Researcher: The target is the molybdopterin synthase sulfur carrier subunit from Trichuris: MDVDASTEQSQIFVKLLFFASARELAHCSSVRLPISIQAAHRKLTGGELKAFIVERFPRLTSIAESCLLAVALNYVDTDDSVELYDGVEVALIPPISGG

The starting binder is a nanobody, numbered sequentially along its chain: QVQLQESGGGLVQAGGSLRLSCAASGNIGSNFLLGWYRQAPGKEREFVAGIGRRGTRYADSVKGRFTISRDNAKNTVYLQMNSLKPEDTAVYYCAAFHLLEPSSYWGQGTQVTVSS

Here is the predicted structure of the unmutated complex.
Amino acid sequence: MDVDASTEQSQIFVKLLFFASARELAHCSSVRLPISIQAAHRKLTGGELKAFIVERFPRLTSIAESCLLAVALNYVDTDDSVELYDGVEVALIPPISGG
Amino acid sequence: QVQLQESGGGLVQAGGSLRLSCAASGNIGSNFLLGWYRQAPGKEREFVAGIGRRGTRYADSVKGRFTISRDNAKNTVYLQMNSLKPEDTAVYYCAAFHLLEPSSYWGQGTQVTVSS
């Protein structure tokens, strides 16, 4: 059995949360989304993070532009830099009500 | 469970002001994103303003005219609406989004009518 004390974490996991129609399109209310350490350190913008999410959940394409994005209980605009770390909550909230 | 109740709506002339309040039953402290939405007749409900742990966000149509705020001691969220226009006429809903469950909570709405 190998013991590898030098293994570095190559990715973090964000807790991705879907509300309203995003939940319906994603077919789940939450998921752990892996993000490479390099991407997390780049300080993505809100727009880049949203694009990354849509790449992994193409069913969201139809609502993506209009969705509100929140990271760690803060609303994030398209040009805002986001801080990502393991376990951070990332919420997609369509502006149109779905209950 | 959180219950939300809006108040402060009414009839106002264009150019006027109103302040909406949203009282919550239950602690809406550190785990909620809070916001205001509105729905005009025949239209879908749309985002107006939101407030998180830090900072706020506004729909473009209300920037500079509306201000969202919160009073944690009173467990209440406010929407100060200035320079009102007829196109602001809608039922205004308070919303709270709990990120840990996740879950969303909505008030029953309060009517705002802006006359020309």

Where does it sit?

Modeller: Every structure and binding change here is a computed prediction, not a measurement. The binder's CDR3 covers a hydrophobic strand surface formed by the target's Leu17, Phe19 and Ile93. CDR1 and CDR2 meet the target loop carrying Leu73, Asn74, Tyr75 and Asp77, while framework residues reach its Leu68 and C-terminal tail.

Researcher: What does Leu33Tyr in CDR1 do?

Modeller: It is expected to reduce affinity sharply. The binder's Leu33 nestles among the target's Ala70, Leu73, Asn74 and Tyr75, and with tyrosine there is no reliable placement of the nanobody. The space probably suits a compact hydrophobic side chain better than a long, polar-tipped ring. We keep the starting design.

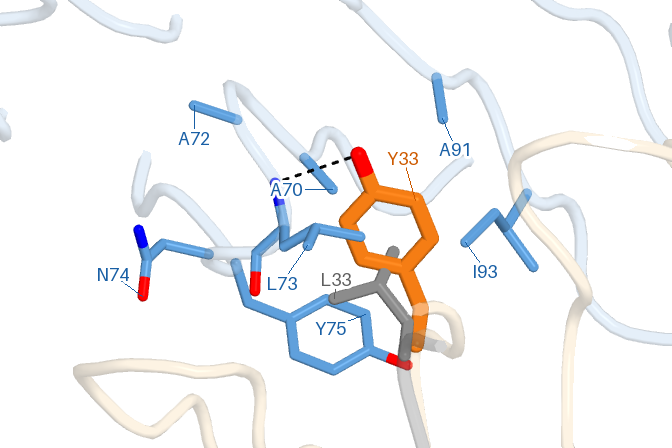
Leu33Tyr near the target's Ala70, Leu73, Asn74 and Tyr75, with the old side chain gray, the new one orange and target residues blue. Dashes in these pictures mark polar contacts in a single prediction; some don't hold up in repeat predictions, and the text doesn't count them.

Researcher: And Gly52Ile in CDR2 together with Pro102Leu in CDR3?

Modeller: The pair is expected to reduce affinity greatly, so neither stays. The binder's Gly52 grazes the target's Leu73, Asn74 and Tyr75, while its Pro102 rests against the target's Leu17, Phe19 and Ser29. The mutant has no dependable binding geometry, and this design cannot separate the two mutations.

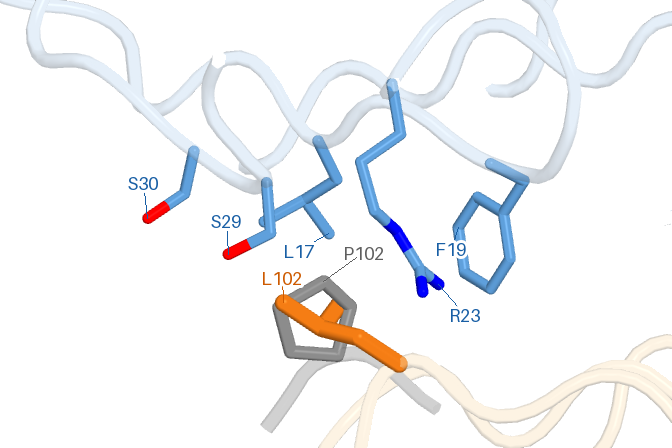
Pro102Leu beside the target's Leu17, Phe19, Arg23 and Ser29.

Researcher: What about Gly52Met alone?

Modeller: That is also expected to reduce affinity sharply, and is dropped. The complex again cannot be modelled with confidence. Having no side chain, glycine probably lets CDR2 lie close to the target loop, so crowding could explain the previous design too.

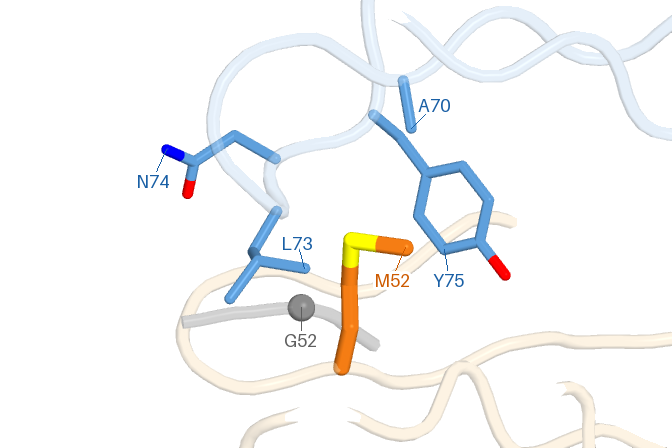
Gly52Met next to the target's Leu73, Asn74 and Tyr75.

Researcher: How does Pro102Val fare?

Modeller: It is expected to enhance affinity, giving the best design so far. Like proline, valine contacts the target's Leu17, Phe19 and Ser29, and its backbone hydrogen-bonds to Arg23. Unchanged contacts don't explain the gain, though valine may fit more snugly or relax the CDR3 backbone.

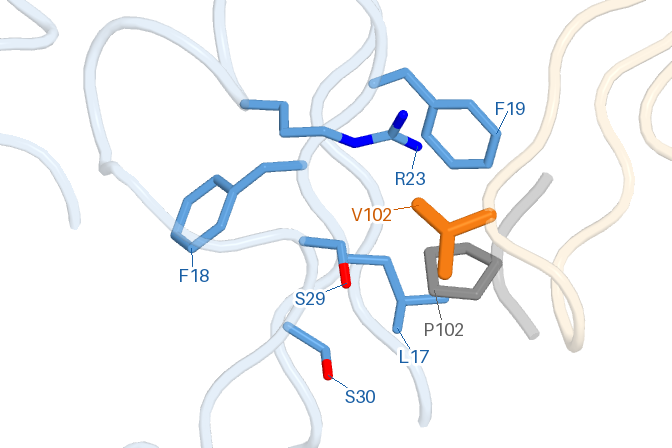
Pro102Val with the target's Leu17, Phe19, Arg23 and Ser29.

Researcher: What if we add Phe32Tyr in CDR1 and Arg57Lys in CDR2?

Modeller: Together they are expected to enhance affinity, and both join Val102 in the best design so far. Either ring at binder position 32 only brushes the target's Leu73. Lysine keeps arginine's salt bridge to the target's Asp77 and its contact with Tyr75, loses a hydrogen bond to the Val76 backbone, and gains contact with Leu68. The visible changes are at 57, but neither mutation can be credited alone.

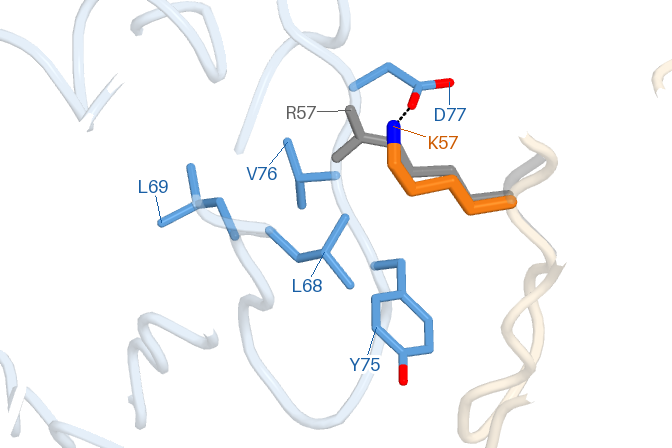
Arg57Lys among the target's Leu68, Tyr75, Val76 and Asp77.

Researcher: Does Gly55Arg in CDR2 change anything?

Modeller: Affinity is expected to stay about the same, so glycine remains. Arginine preserves the backbone hydrogen bond to the target's Asn74, leans against that residue and adds a salt bridge to Asp80. An exposed charge pair may barely repay the cost of shedding water and immobilizing a long side chain.

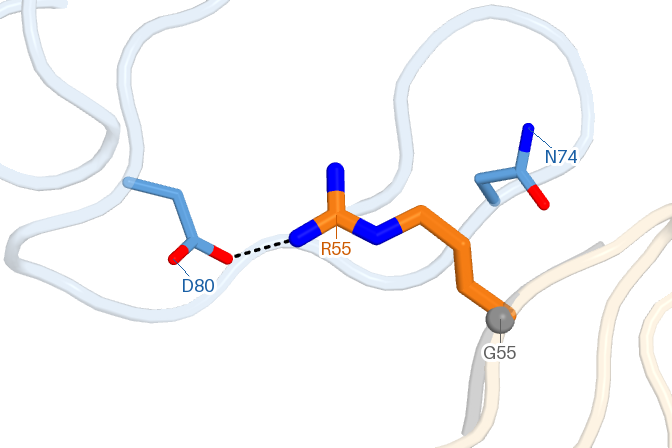
Gly55Arg with the target's Asn74 and Asp80.

Researcher: And Phe97Leu in CDR3?

Modeller: This mutation is expected to reduce affinity and is not kept. Leucine still meets the target's Phe19 and Ile93, but presumably covers them less fully than a broad aromatic ring. The binder's Leu33 also loses contact with the target's Asn74.

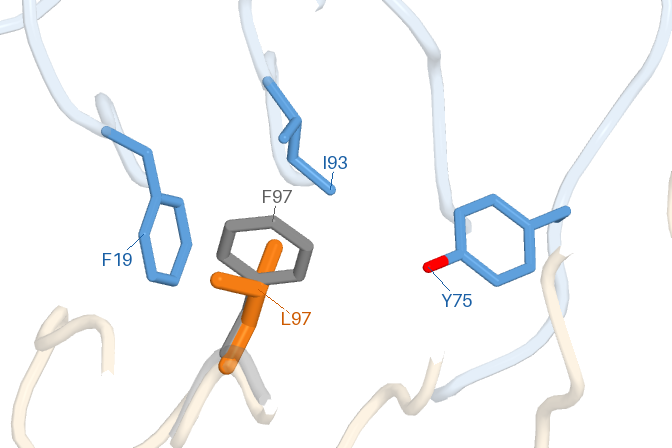
Phe97Leu near the target's Phe19, Tyr75 and Ile93.

Researcher: What comes of Arg54Tyr in CDR2?

Modeller: No real change in affinity is expected, and arginine stays. Both residues hydrogen-bond to the target's Asn74 through their backbone. Tyrosine also lies against Asn74, but apparently that adds little.

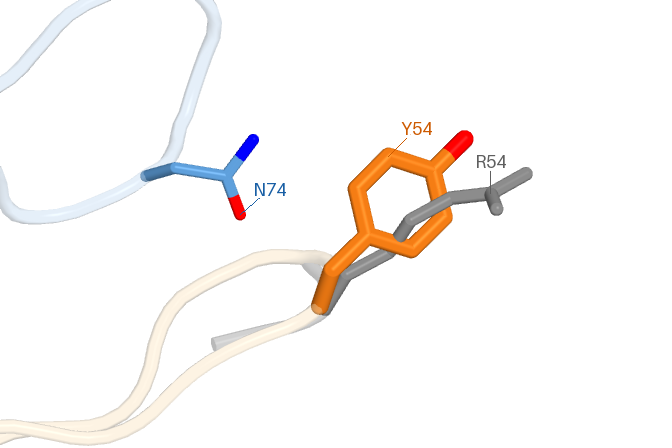
Arg54Tyr beside the target's Asn74.

Researcher: How about Gly35Val in CDR1?

Modeller: Valine is expected to reduce affinity, so we keep glycine. Where glycine only skims the target's Tyr75, valine presses against Tyr75 and Leu68. The binder's Leu33 gains the target's Ile93 but loses Asn74, and the binder's Arg53 loses its backbone hydrogen bond to Asn74. The added bulk seems to nudge the target loop out of register.

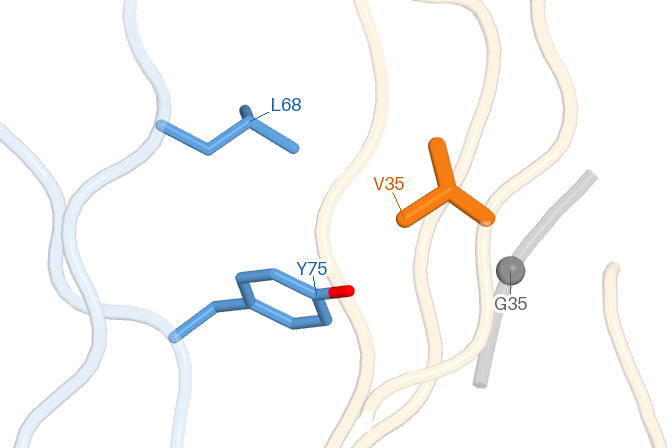
Gly35Val with the target's Leu68 and Tyr75.

Researcher: What does Ser104Asp do in CDR3?

Modeller: It is expected to leave affinity essentially unchanged, and is not carried forward. Serine has only a glancing contact with the target's Phe19, and aspartate has no consistent partner. The charge probably remains in water at the interface's edge.

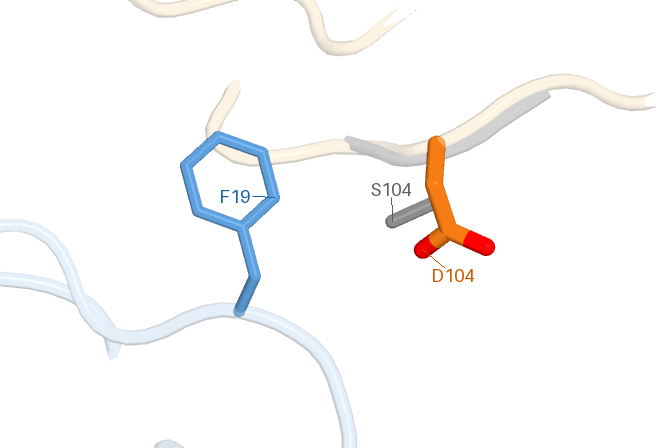
Ser104Asp near the target's Phe19.

Researcher: And Gly50Met in CDR2?

Modeller: It is expected to reduce affinity severely and is dropped. Glycine sits just within reach of the target's Tyr75, whereas methionine contacts Leu68. The binder's Leu33 loses the target's Asn74 and Tyr75, and the binder's Leu34 loses its backbone hydrogen bond to Tyr75. Methionine likely takes up room that the tyrosine needs.

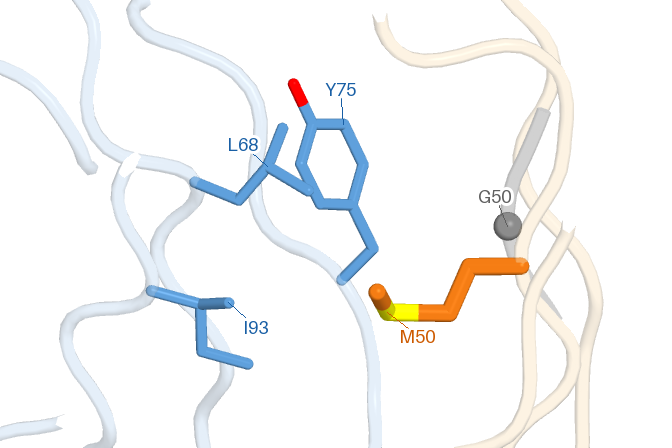
Gly50Met near the target's Leu68, Tyr75 and Ile93.

Researcher: What about combining Leu33Lys and Gly52Val?

Modeller: The combination is expected to reduce affinity drastically, so neither is kept. Both binder positions face the target's Leu73, Asn74 and Tyr75, and the mutant yields no trustworthy arrangement. Lysine would put a charge in a largely hydrophobic spot, and valine adds bulk where methionine was not tolerated. Either could be responsible.

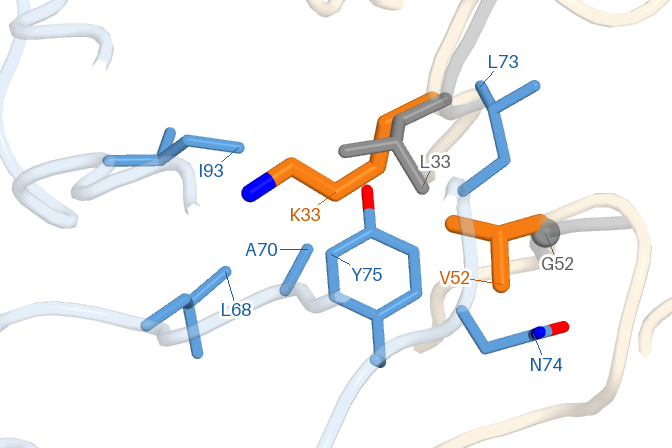
Leu33Lys and Gly52Val, laid onto the earlier design's pose, near the target's Ala70, Leu73, Asn74 and Tyr75.

Researcher: And Ile51Ala with Arg54Ile, both in CDR2?

Modeller: Affinity is expected to hold roughly steady, and the best design so far stands. Alanine, like isoleucine, makes only marginal contact with the target's Tyr75. At binder position 54, the backbone hydrogen bond to the target's Asn74 survives. Arginine, tyrosine and isoleucine all make it, suggesting that the side chain matters little.

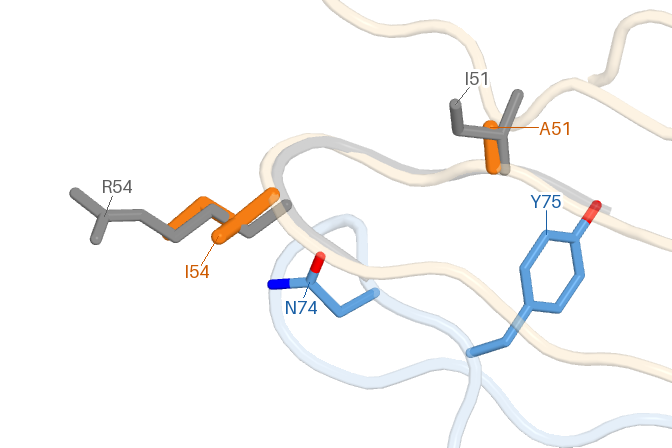
Ile51Ala and Arg54Ile with the target's Asn74 and Tyr75.

Researcher: What happens with Leu99Phe in CDR3?

Modeller: Phenylalanine is expected to enhance affinity, and it enters the best design so far. It retains leucine's contacts with the target's Leu17, Phe19 and Leu73 and extends to Glu89 and Ala91. The larger ring probably fills spare room on this strand surface. Elsewhere, the binder's Phe47 gains the target's Tyr75, while the binder's Leu33 loses the target's Ala70.

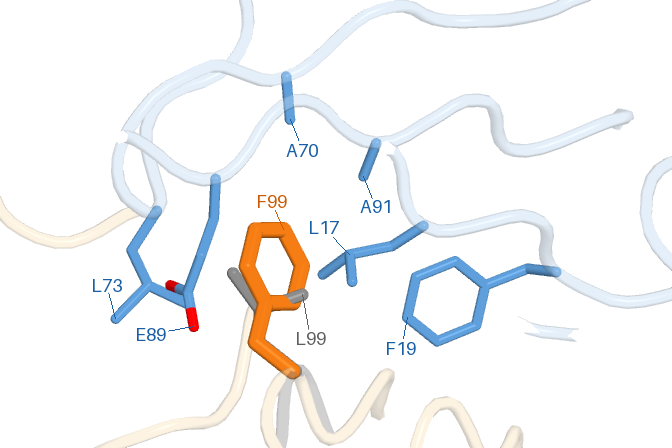
Leu99Phe among the target's Leu17, Phe19, Leu73, Glu89 and Ala91.

Researcher: How does Ser103Lys in CDR3 compare?

Modeller: Little difference in affinity is expected, so serine stays. It lightly touches the target's Phe19 and Arg23, while lysine only grazes Phe19. Like its neighbor at 104, this binder position seems too peripheral for a charge to matter.

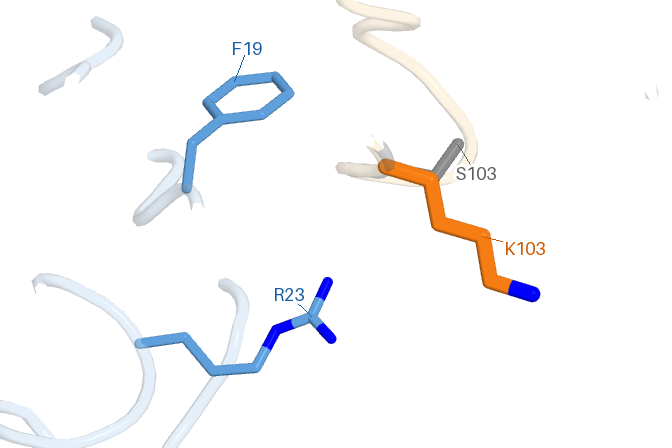
Ser103Lys near the target's Phe19 and Arg23.

Researcher: And Leu34Tyr in CDR1?

Modeller: It is expected to have no appreciable effect on affinity, and leucine stays. The hydrogen bond to the target's Tyr75 comes from the backbone and persists. The binder's Leu33 loses the target's Asn74 here too, so that loss alone probably does not explain the earlier setbacks.

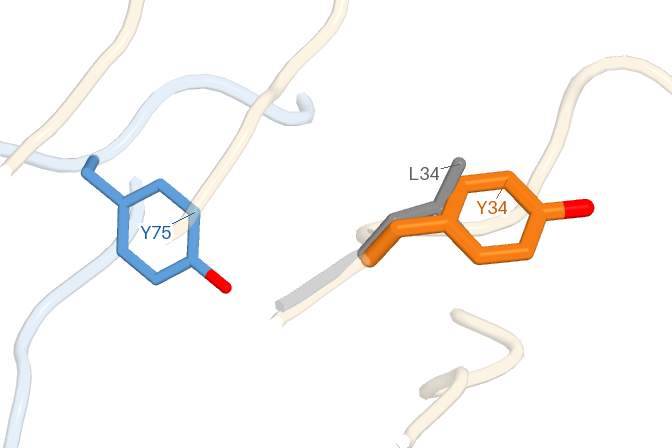
Leu34Tyr beside the target's Tyr75.

Researcher: Which design is best overall?

Modeller: The one carrying Phe32Tyr, Arg57Lys, Leu99Phe and Pro102Val. Its interface is modelled confidently, and together these mutations are expected to enhance affinity greatly over the start.

Its sequence is: QVQLQESGGGLVQAGGSLRLSCAASGNIGSNYLLGWYRQAPGKEREFVAGIGRRGTKYADSVKGRFTISRDNAKNTVYLQMNSLKPEDTAVYYCAAFHFLEVSSYWGQGTQVTVSS

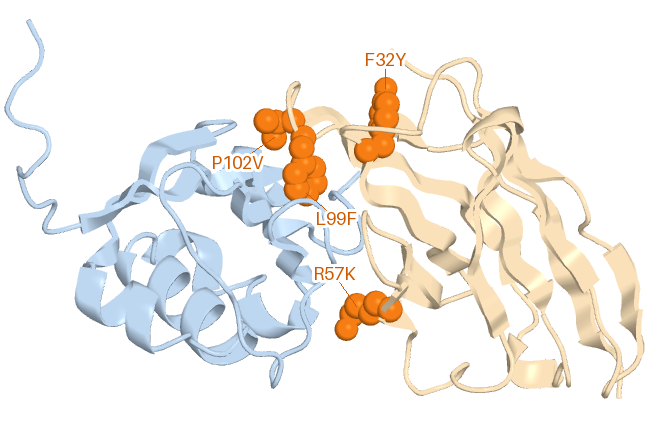
The whole final complex, with the target pale blue, the binder pale orange and side chains that differ from the start as orange spheres.

Researcher: So what does this target want from a binder?

Modeller: The predictions favor hydrophobic coverage of the strand surface around the target's Leu17, Phe19, Ala91 and Ile93. In the binder, that means phenylalanine over leucine at both 97 and 99, and valine over proline at 102.

Around the target's Leu73, Asn74 and Tyr75, they favor a close fit, with binder Leu33 against the loop and backbone hydrogen bonds from positions 34, 53 and 54. Binder Lys57, favored in combination with Tyr32, offers a hydrocarbon stem to the target's Leu68 and Tyr75 and a positive tip to Asp77.

The changes to avoid are added bulk at the binder's glycines 35, 50 and 52, tyrosine at 33, and probably a charge there. The substitutions tried at 34, 51, 54, 55, 103 and 104 bring no predicted benefit, even when they add a contact or a salt bridge.